# Nanobody mutations against peptidyl-tRNA hydrolase

The target is peptidyl-tRNA hydrolase from Mesangiospermae.

Target sequence: KQTTGRKLRTMLSLLPLRLSSPVASTLPGAAYLLPGLTRIPILRTPPRASMSAAASTPDAAPSPAAAAPAAVGEEARKEAEDVVVQYVVLRRDLADAWPLGSVVAQGCHAAVAAVWAHRDHPDTAAYCAPGNLDSMHKVTLEVKGETQLKNLAEKLEAAGVRYKLWIEQPENIPTCIATAPCPKSQVASFFRKLKLCK

Starting nanobody sequence: QVQLQESGGGLVQAGGSLRLSCAASGTISNIIIEGWYRQAPGKEREFVAAINTGGSTYYADSVKGRFTISRDNAKNTVYLQMNSLKPEDTAVYYCAVYKLDSVTGPLRLYWGQGTQVTVSS

The predicted pose of the binder on its target:
């Protein structure tokens, strides 16, 4: 396995070529199994559409016919147009130390597991629907290392965010977090200060 | 863009029924899933029910067996039939639509203005 903390010596000749192969991605579409195989209840709050869109806008009470109803409606509509994405958080220390293919695999593991574990939630069902398969937008971020990744996982767990923390074997180390697909505004506070993984 | 108008809310006694409607207008292409969320005072908004374009339905555990979602494609309208209502069903109910802005996305979640449902004991 290529998941040793420092180097993946036994997997160097394997990883770069195998992970970048487009042929592997053309394997049978039948592997895209039916959503809803498990009927897991999913009670996830929708976005809080009113917060930032109504920044300096007062309540609609004082002048309901004037700009307030139209302005409030447009700002509330913009917040209600929340983008559904999947966040992926990698470790910078692994990105610097591991072959690129091994790092990419951590993201794939976490992202697929988060989707499958939460497949009965409408956010996930919409994200994975046939019409969205050519889009499936992600935001890929980084933290410095294992401690920061674990701290993030604890915050997500405490807030009830649907996510997967990927634990790579045989080393038994956390390598990546992926949220289940979600509207950005619902989770923005957890990710706003994190850097894009470059 | 897509506009969502809810109707059918109101006051009802426990054990009663209501049917909510959500009419979609404007840009209604590329809708993936339509559904309902609700928000009780002091609580976070929660998922209630959804239906995709193929007719598959999804329900929160708290409403299974009591609520039924359906769609009338000719009217671009989604219905939530709510039976055996309980006081804990009291909330503002929001119509929600998951829609692609274009074939390359992004996938967005759109909301209606909400309709009040109050279930008295």
């Amino acid at each position: 396995k290529q998941t040793t903390g420092r180097k993946l010596r036994t997997m160097l000749s394997l990883l770069p070529l195998r992970l970048s192969s487009p042929v592997a991605s053309t394997l049978p579409g039948a592997a895209y199994l039916l959503p809803g195989l498990t009927r897991i209840p999913i009670l996830r709050t929708p976005p809080r559409a009113s917060m930032s869109a109504a920044a300096s806008t007062p309540d609609a009470a004082p002048s309901p016919a004037a700009a307030a109803p139209a302005a409030v409606g447009e700002e509330a509509r913009k917040e209600a147009e929340d983008v559904v994405v999947q966040y992926v958080v990698l470790r910078r220390d692994l990105a610097d130390a591991w072959p690129l293919g091994s790092v990419v695999a951590q993201g794939c593991h976490a992202a697929v597991a988060a989707v499958w574990a939460h497949r009965d939630h409408p956010d996930t069902a919409a994200y994975c629907a046939p019409g969205n398969l050519d889009s499936m937008h992600k935001v890929t971020l980084e933290v410095k290392g294992e401690t920061q990744l674990k701290n993030l996982a604890e915050k997500l767990e405490a807030a009830g965010v649907r996510y997967k923390l990927w634990i790579e074997q045989p080393e038994n180390i956390p390598t990546c977090i992926a949220t289940a697909p979600c509207p950005k505004s619902q989770v923005a506070s957890f990710f706003r200060k994190l850097k894009l993984c470059k | 863009q897509v506009q969502l108008q809810e109707s059918g809310g109101g006051l009802v006694q426990a054990g009663g029924s209501l049917r909510l409607s959500c009419a979609a207008s404007g840009t209604i292409s590329n809708i993936i899933i339509e559904g309902w969320y609700r928000q009780a005072p002091g609580k976070e908004r929660e998922f209630v029910a959804a239906i995709n374009t193929g007719g598959s339905t999804y329900y929160a555990d708290s409403v299974k067996g009591r609520f039924t979602i359906s769609r009338d494609n000719a009217k671009n309208t989604v219905y939530l039939q709510m039976n055996s209502l309980k006081p804990e069903d009291t909330a503002v109910y929001y119509c929600a639509v998951y829609k692609l802005d274009s074939v390359t996305g992004p996938l967005r979640l759109y909301w209606g203005q909400g309709t009040q449902v109050t279930v008295s004991s």

All structures and binding changes described here are computational predictions, not experimental observations.

## Trial 1: I32T+Y58V+R108S+L109F

In the starting nanobody, Ile32 touches target Ala126 and Ala129, Tyr58 touches Ala125, Arg108 lies along Glu81 to Val83, and Leu109 meets Asp82 and Pro183. What happens when all four change?

Prediction: The variant ranks far worse, and the start remains the running best. No reliable binding pose emerges, so contacts cannot show which mutation is responsible.

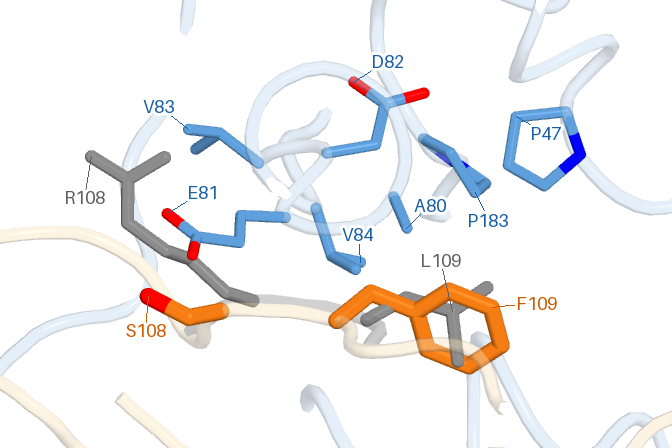
L109F and R108S are overlaid on the earlier pose near target Glu81, Asp82 and Pro183, with old side chains gray, new ones orange and target residues blue. Dashes in these pictures mark polar contacts in a single prediction; only those that persist from model to model count as bonds in the text.

## Trial 2: I32V+I33V

Binder Ile32 and Ile33, in CDR1, rest on target Ala125, Ala126 and Ala129. Does trimming a carbon from each help or hurt?

Prediction: The pair is expected to help and becomes the running best. The valines reach the same alanines, while the pose shifts and binder Arg108 and Tyr110 lose contacts with target Glu81. Smaller nonpolar side chains may fit this alanine patch more comfortably.

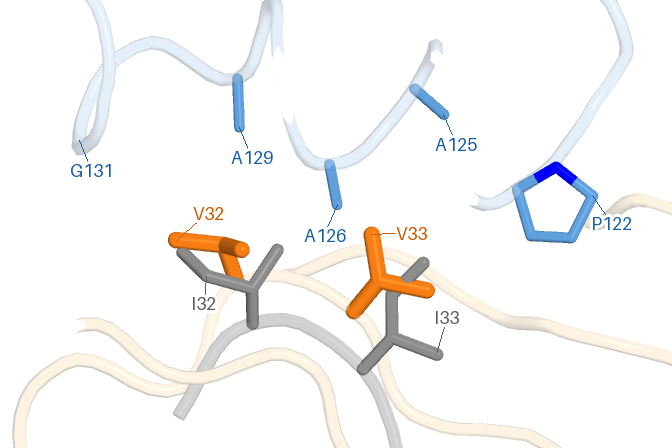
I33V and I32V are shown with target Ala125, Ala126 and Ala129.

## Trial 3: L100V+T104D+R108H+L109R

In the binder's CDR3, Leu100 touches target Gly131 and Asn132, while Thr104, Arg108 and Leu109 hydrogen-bond to target Ser135, Ala80 and Asp82, respectively. How does this set fare?

Prediction: It ranks worse and is dropped. In a shifted pose, Arg109 forms salt bridges with target Asp82 and Asp123, but Val100 keeps only Asn132, and the hydrogen bonds from binder positions 104 and 108 disappear. Together, the losses may outweigh the new charge pairing.

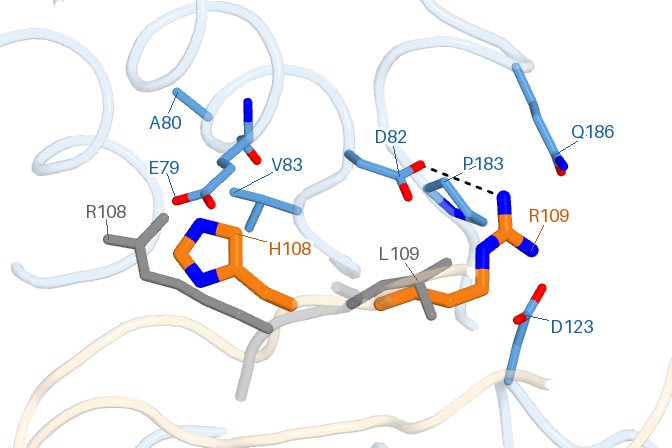
R108H and L109R appear beside target Asp82, Val83 and Asp123.

## Trial 4: G54E+L100V+L109R

Binder Gly54, in CDR2, has no lasting target contact. Leu100 touches target Gly131 and Asn132, and Leu109 pairs its backbone with target Asp82. What follows when L100V and L109R come with G54E?

Prediction: Predicted binding is stronger, giving a new running best. The pose moves, Glu54 grazes target Pro130, and Val100 touches Asn132. Arg109 keeps the backbone bond, adding a salt bridge to target Asp82 and contact with Pro183. A positive charge plausibly suits this acidic spot, though no mutation is isolated.

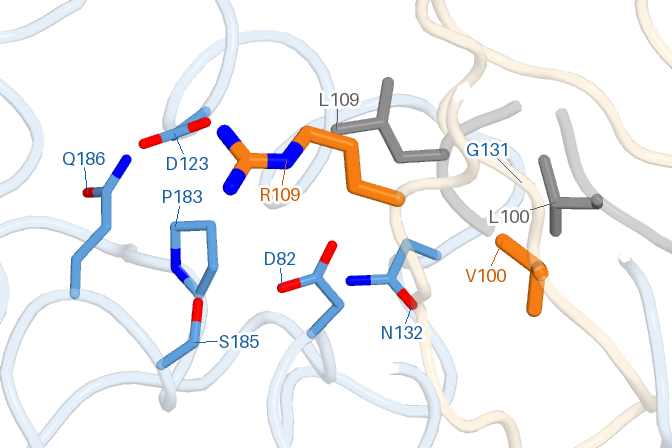
L109R and L100V are drawn with target Asp82, Asn132 and Pro183.

## Trial 5: E34T+Y58F+T104D+P106L

Binder Glu34, in CDR1, makes no stable target contact. Tyr58 lies against target Asp120 and Ala125, Thr104 has backbone hydrogen bonds to Ser135 and His137, and Pro106 touches Val83. Is replacing them helpful or harmful?

Prediction: The set is predicted to be helpful and joins the running best. Phe58 keeps its partners, and Leu106 reaches target His137 as well as Val83. Thr34 and Asp104 have no lasting contacts. Binder Gly105 gains a backbone hydrogen bond to target Ser135, while binder Trp111 loses its bond to Asp82. Leucine's extra nonpolar surface may contribute, but the credit belongs to the set.

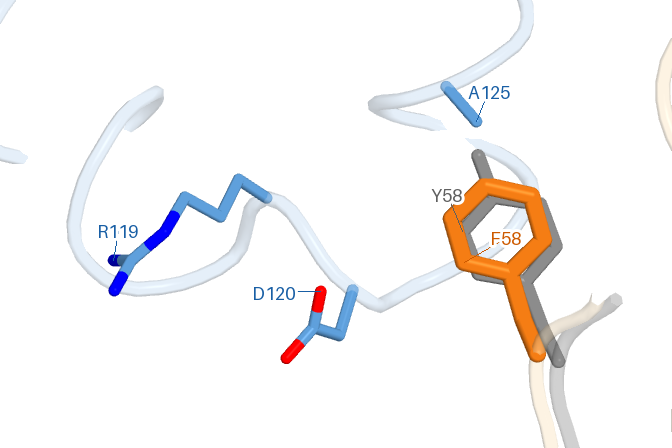
Y58F is shown beside target Arg119, Asp120 and Ala125.

## Trial 6: V32I+E54G

Binder Val32 sits on target Ala126 and Ala129, and Glu54 brushes Pro130. What does restoring both starting residues do?

Prediction: Predicted binding is weaker, so Val32 and Glu54 stay. Ile32 touches the same alanines, and Gly54 loses only a marginal contact. These small differences do not explain the decline.

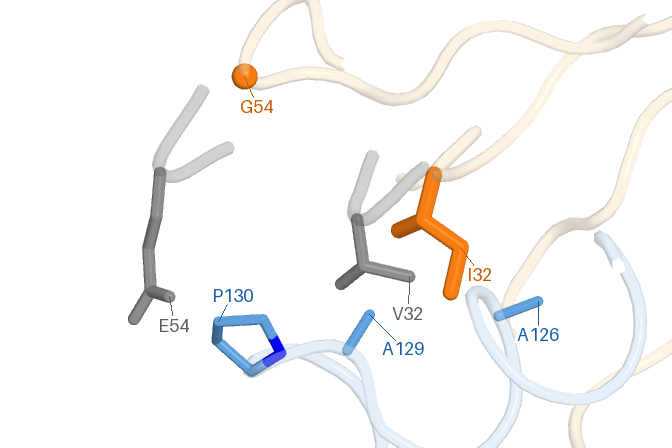
V32I and E54G appear with target Ala126, Ala129 and Pro130.

## Trial 7: Y98S+L106F+R108K

Binder Tyr98 nestles among target Val84, Pro122, Asp123 and Ala126, hydrogen-bonding to Asp123. Leu106 touches target Val83 and His137, and Arg108 now bonds to the backbone of target Glu79. How do the replacements rank?

Prediction: They rank far worse and are discarded. The pose shifts, and Ser98 only grazes target Ala126. Phe106 keeps both partners, Lys108 keeps only Val83, and binder Ala50 picks up target Pro122. Losing the tyrosine's ring and hydrogen bond is a likely cause, perhaps compounded by the lost Glu79 bond.

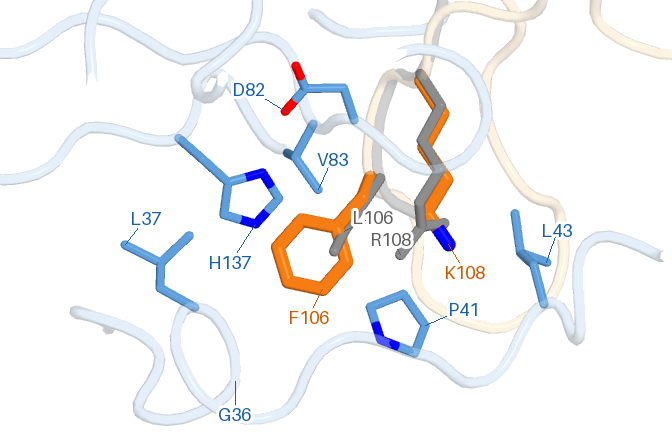
R108K and L106F are shown near target Val83 and His137, with the old binder overlaid on the new pose.

## Trial 8: Y98R+L106M

Binder Tyr98 bridges target Val84 and the helix carrying Asp123, while Leu106 meets Val83 and His137. What do arginine and methionine do here?

Prediction: They are expected to hurt greatly, and the running best stands. No dependable pose results. Arginine could in principle pair with target Asp123, but it may replace an aromatic ring poorly among nonpolar neighbors.

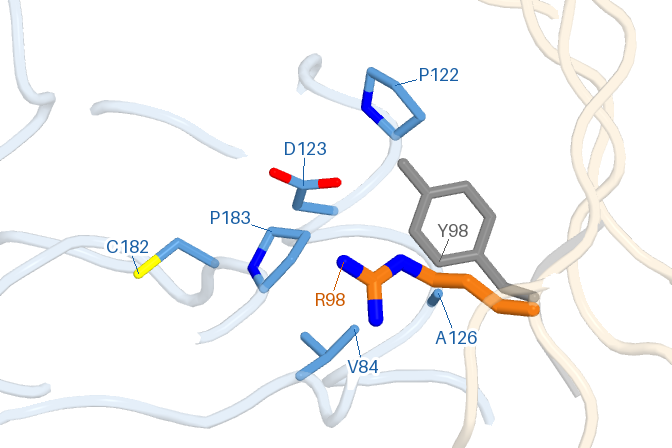
Y98R is placed on the earlier pose among target Val84, Pro122, Asp123 and Ala126.

## Trial 9: E54N+R108A+R109Y

Binder Glu54 skims target Pro130, Arg108 contacts Glu79 and Val83, and Arg109 meets Asp82 and Pro183. What comes of making all three neutral?

Prediction: Predicted binding is much weaker, and none is kept. In an altered pose, Asn54 has no stable contact, and Ala108 scarcely reaches target Asp82 and Val83. Tyr109 retains the backbone bond to Asp82 but leaves Pro183. Removing two arginines probably costs both reach and attraction to this acidic stretch.

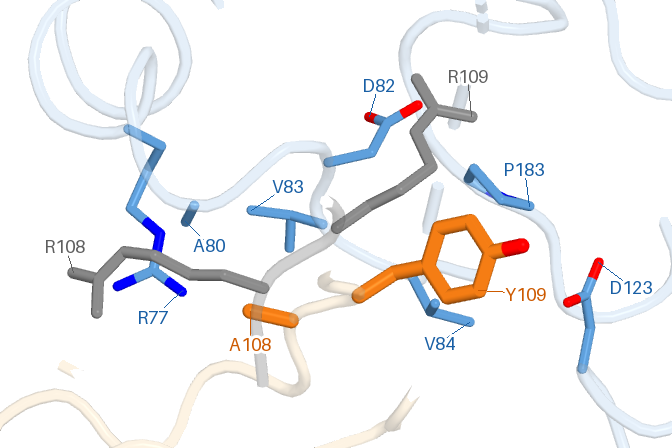
R109Y and R108A are drawn with target Asp82, Val83 and Pro183.

## Trial 10: F58W+L107E

Binder Phe58 touches target Asp120 and Ala125. Leu107 pairs its backbone with target Val84 and tucks against Val84, Ala126, Tyr127 and Asn132. How do a larger ring and an acid fare?

Prediction: The pair is predicted to be very harmful and is rejected. Trp58 keeps the same partners, and Glu107 adds hydrogen bonds to target Asn132 and the Tyr127 backbone. However, the pose moves and binder Tyr98 loses target Pro122. Burying a charge in a largely nonpolar site probably costs more than the new bonds return.

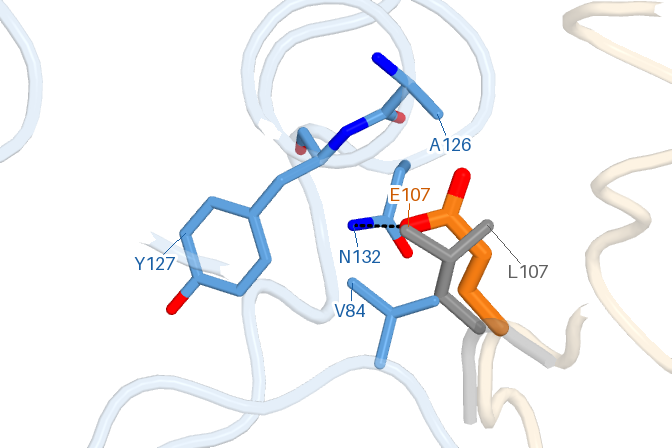
L107E is shown with target Val84, Ala126, Tyr127 and Asn132, with the old binder superimposed on the new pose.

## Trial 11: Y98R+D101P+L107F+R108A

Binder Tyr98 and Leu107 share target Val84 and Ala126, Arg108 contacts Glu79 and Val83, and Asp101 has no regular target partner. What is the effect of these CDR3 mutations?

Prediction: The variant ranks far worse and is set aside. It cannot be placed reliably on the target. Disturbing both central side chains, at 98 and 107, is a plausible but unproven cause.

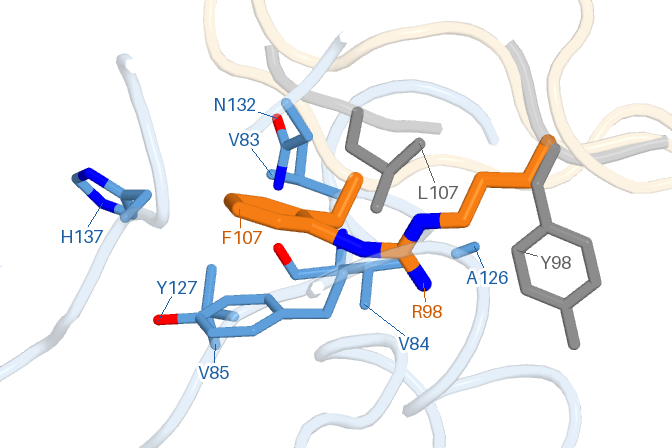
Y98R and L107F are overlaid on the earlier pose near target Val84, Ala126 and Tyr127.

## Trial 12: V33Y+E54N+Y98D+D101Y

Binder Val33 touches target Ala125 and Ala126, Glu54 brushes Pro130, and Tyr98 bonds to Asp123, while Asp101 lacks a lasting contact. Does this combination help or hurt?

Prediction: It is expected to hurt badly and is not carried forward. With no trustworthy pose, reasons are tentative: Asp98 might repel target Asp123, and Tyr33 might crowd the helix.

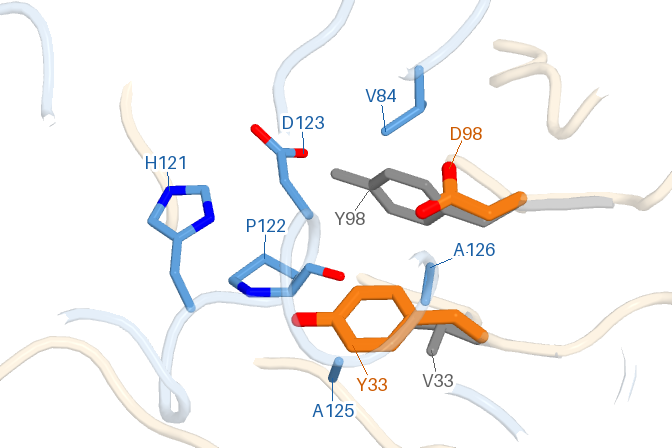
V33Y and Y98D are set on the earlier pose beside target Asp123, Ala125 and Ala126.

## Trial 13: V32N+V33I+R109L

Binder Val32 and Val33 cover target Ala125, Ala126 and Ala129, while Arg109 meets Asp82 and Pro183. How does this variant compare with the running best?

Prediction: It ranks worse and is dropped. As the pose shifts, Asn32 adds a hydrogen bond to the target's Ala126 backbone, Ile33 adds Pro122, and Leu109 keeps arginine's contacts. The contacts alone do not explain the result. Burying a polar group or losing positive charge may matter.

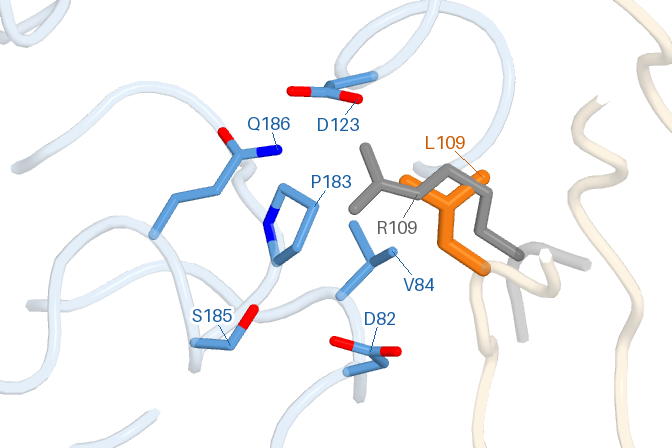
R109L appears with target Asp82, Asp123 and Pro183.

## Trial 14: V33Y+L106G+L107N

Binder Val33 rests on target Ala125 and Ala126, Leu106 on Val83 and His137, and Leu107 between Val84 and the helix. What happens when the valine grows and both leucines are replaced?

Prediction: Predicted binding is far weaker, leaving the running best unchanged. The pose is uncertain, but stripping nonpolar surface from CDR3 and adding bulk at position 33 could both contribute.

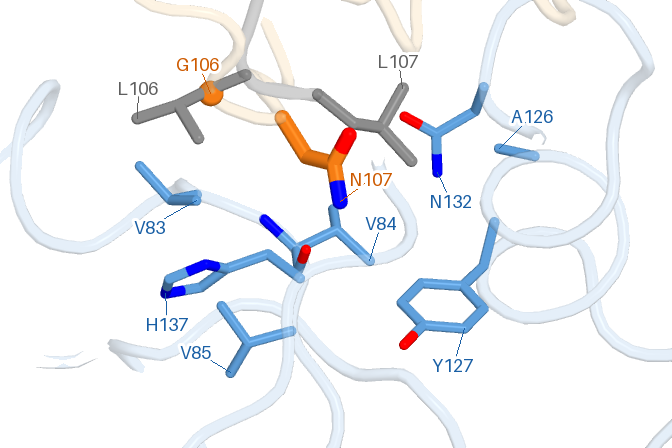
L107N and L106G are superimposed on the earlier pose near target Val83, Val84, Tyr127 and His137.

## Trial 15: F58L+Y98R+D101G+L106I

Binder Phe58 touches target Asp120 and Ala125, Tyr98 spans Val84 and the helix, and Leu106 meets Val83 and His137. Binder Asp101 has no stable partner. How do these mutations fare?

Prediction: They are predicted to be very harmful and are discarded. No convincing pose is found. Every variant lacking Tyr98 ranks far worse, which implicates its loss, although it never changes alone.

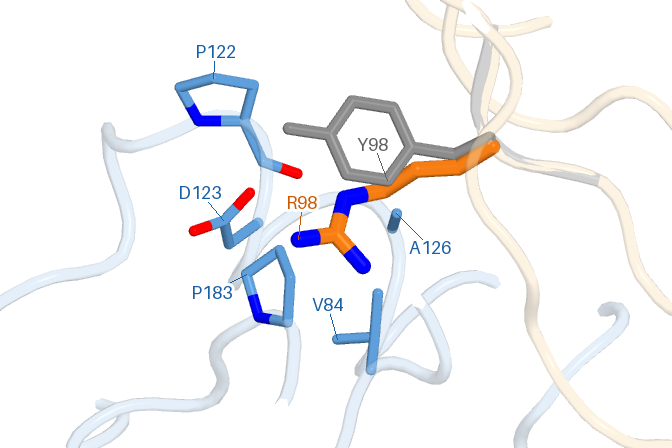
Y98R is overlaid on the earlier pose with target Val84, Pro122 and Asp123.

## The overall best design

The design from trial 5 ranks far better than the start and has a confidently predicted interface. It carries I32V+I33V+E34T+G54E+Y58F+L100V+T104D+P106L+L109R.

Final sequence: QVQLQESGGGLVQAGGSLRLSCAASGTISNIVVTGWYRQAPGKEREFVAAINTEGSTFYADSVKGRFTISRDNAKNTVYLQMNSLKPEDTAVYYCAVYKVDSVDGLLRRYWGQGTQVTVSS

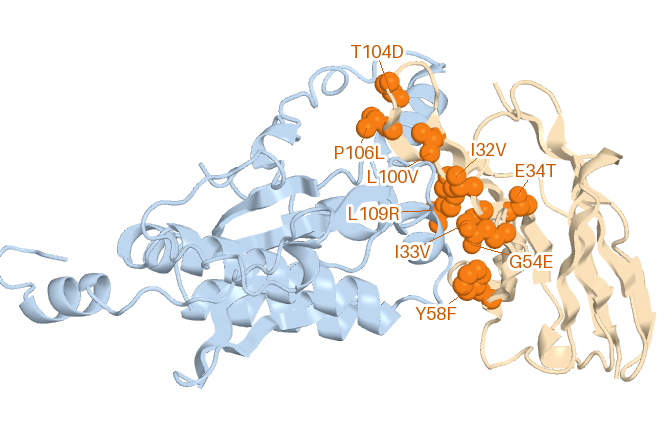
The whole final complex shows the target in pale blue and the binder in pale orange, with side chains that differ from the start as orange spheres.

## What this target wants from a binder

The predictions favor a CDR3 that bridges target Val84 and the helix from Pro122 to Tyr127. Binder Tyr98 supplies an aromatic ring and a hydrogen bond to target Asp123, and Leu107 fills the neighboring nonpolar site. The backbones of binder residues 107 and 109 pair with target Val84 and Asp82.

Around this core, they favor small nonpolar valines at binder positions 32 and 33 against the target's alanines, and arginines at 108 and 109 near target Glu79 and Asp82. Binder Phe47, Phe58, Val100 and Leu106 complete the packing against target Pro122, Ala125, Asn132 and Val83, respectively.

They disfavor replacing Tyr98, putting polar or charged residues at 107, placing a bulky ring at 33 and removing the arginines. Extra hydrogen bonds or salt bridges do not guarantee a better rank. Because every trial changes several residues, each single-position preference remains an inference.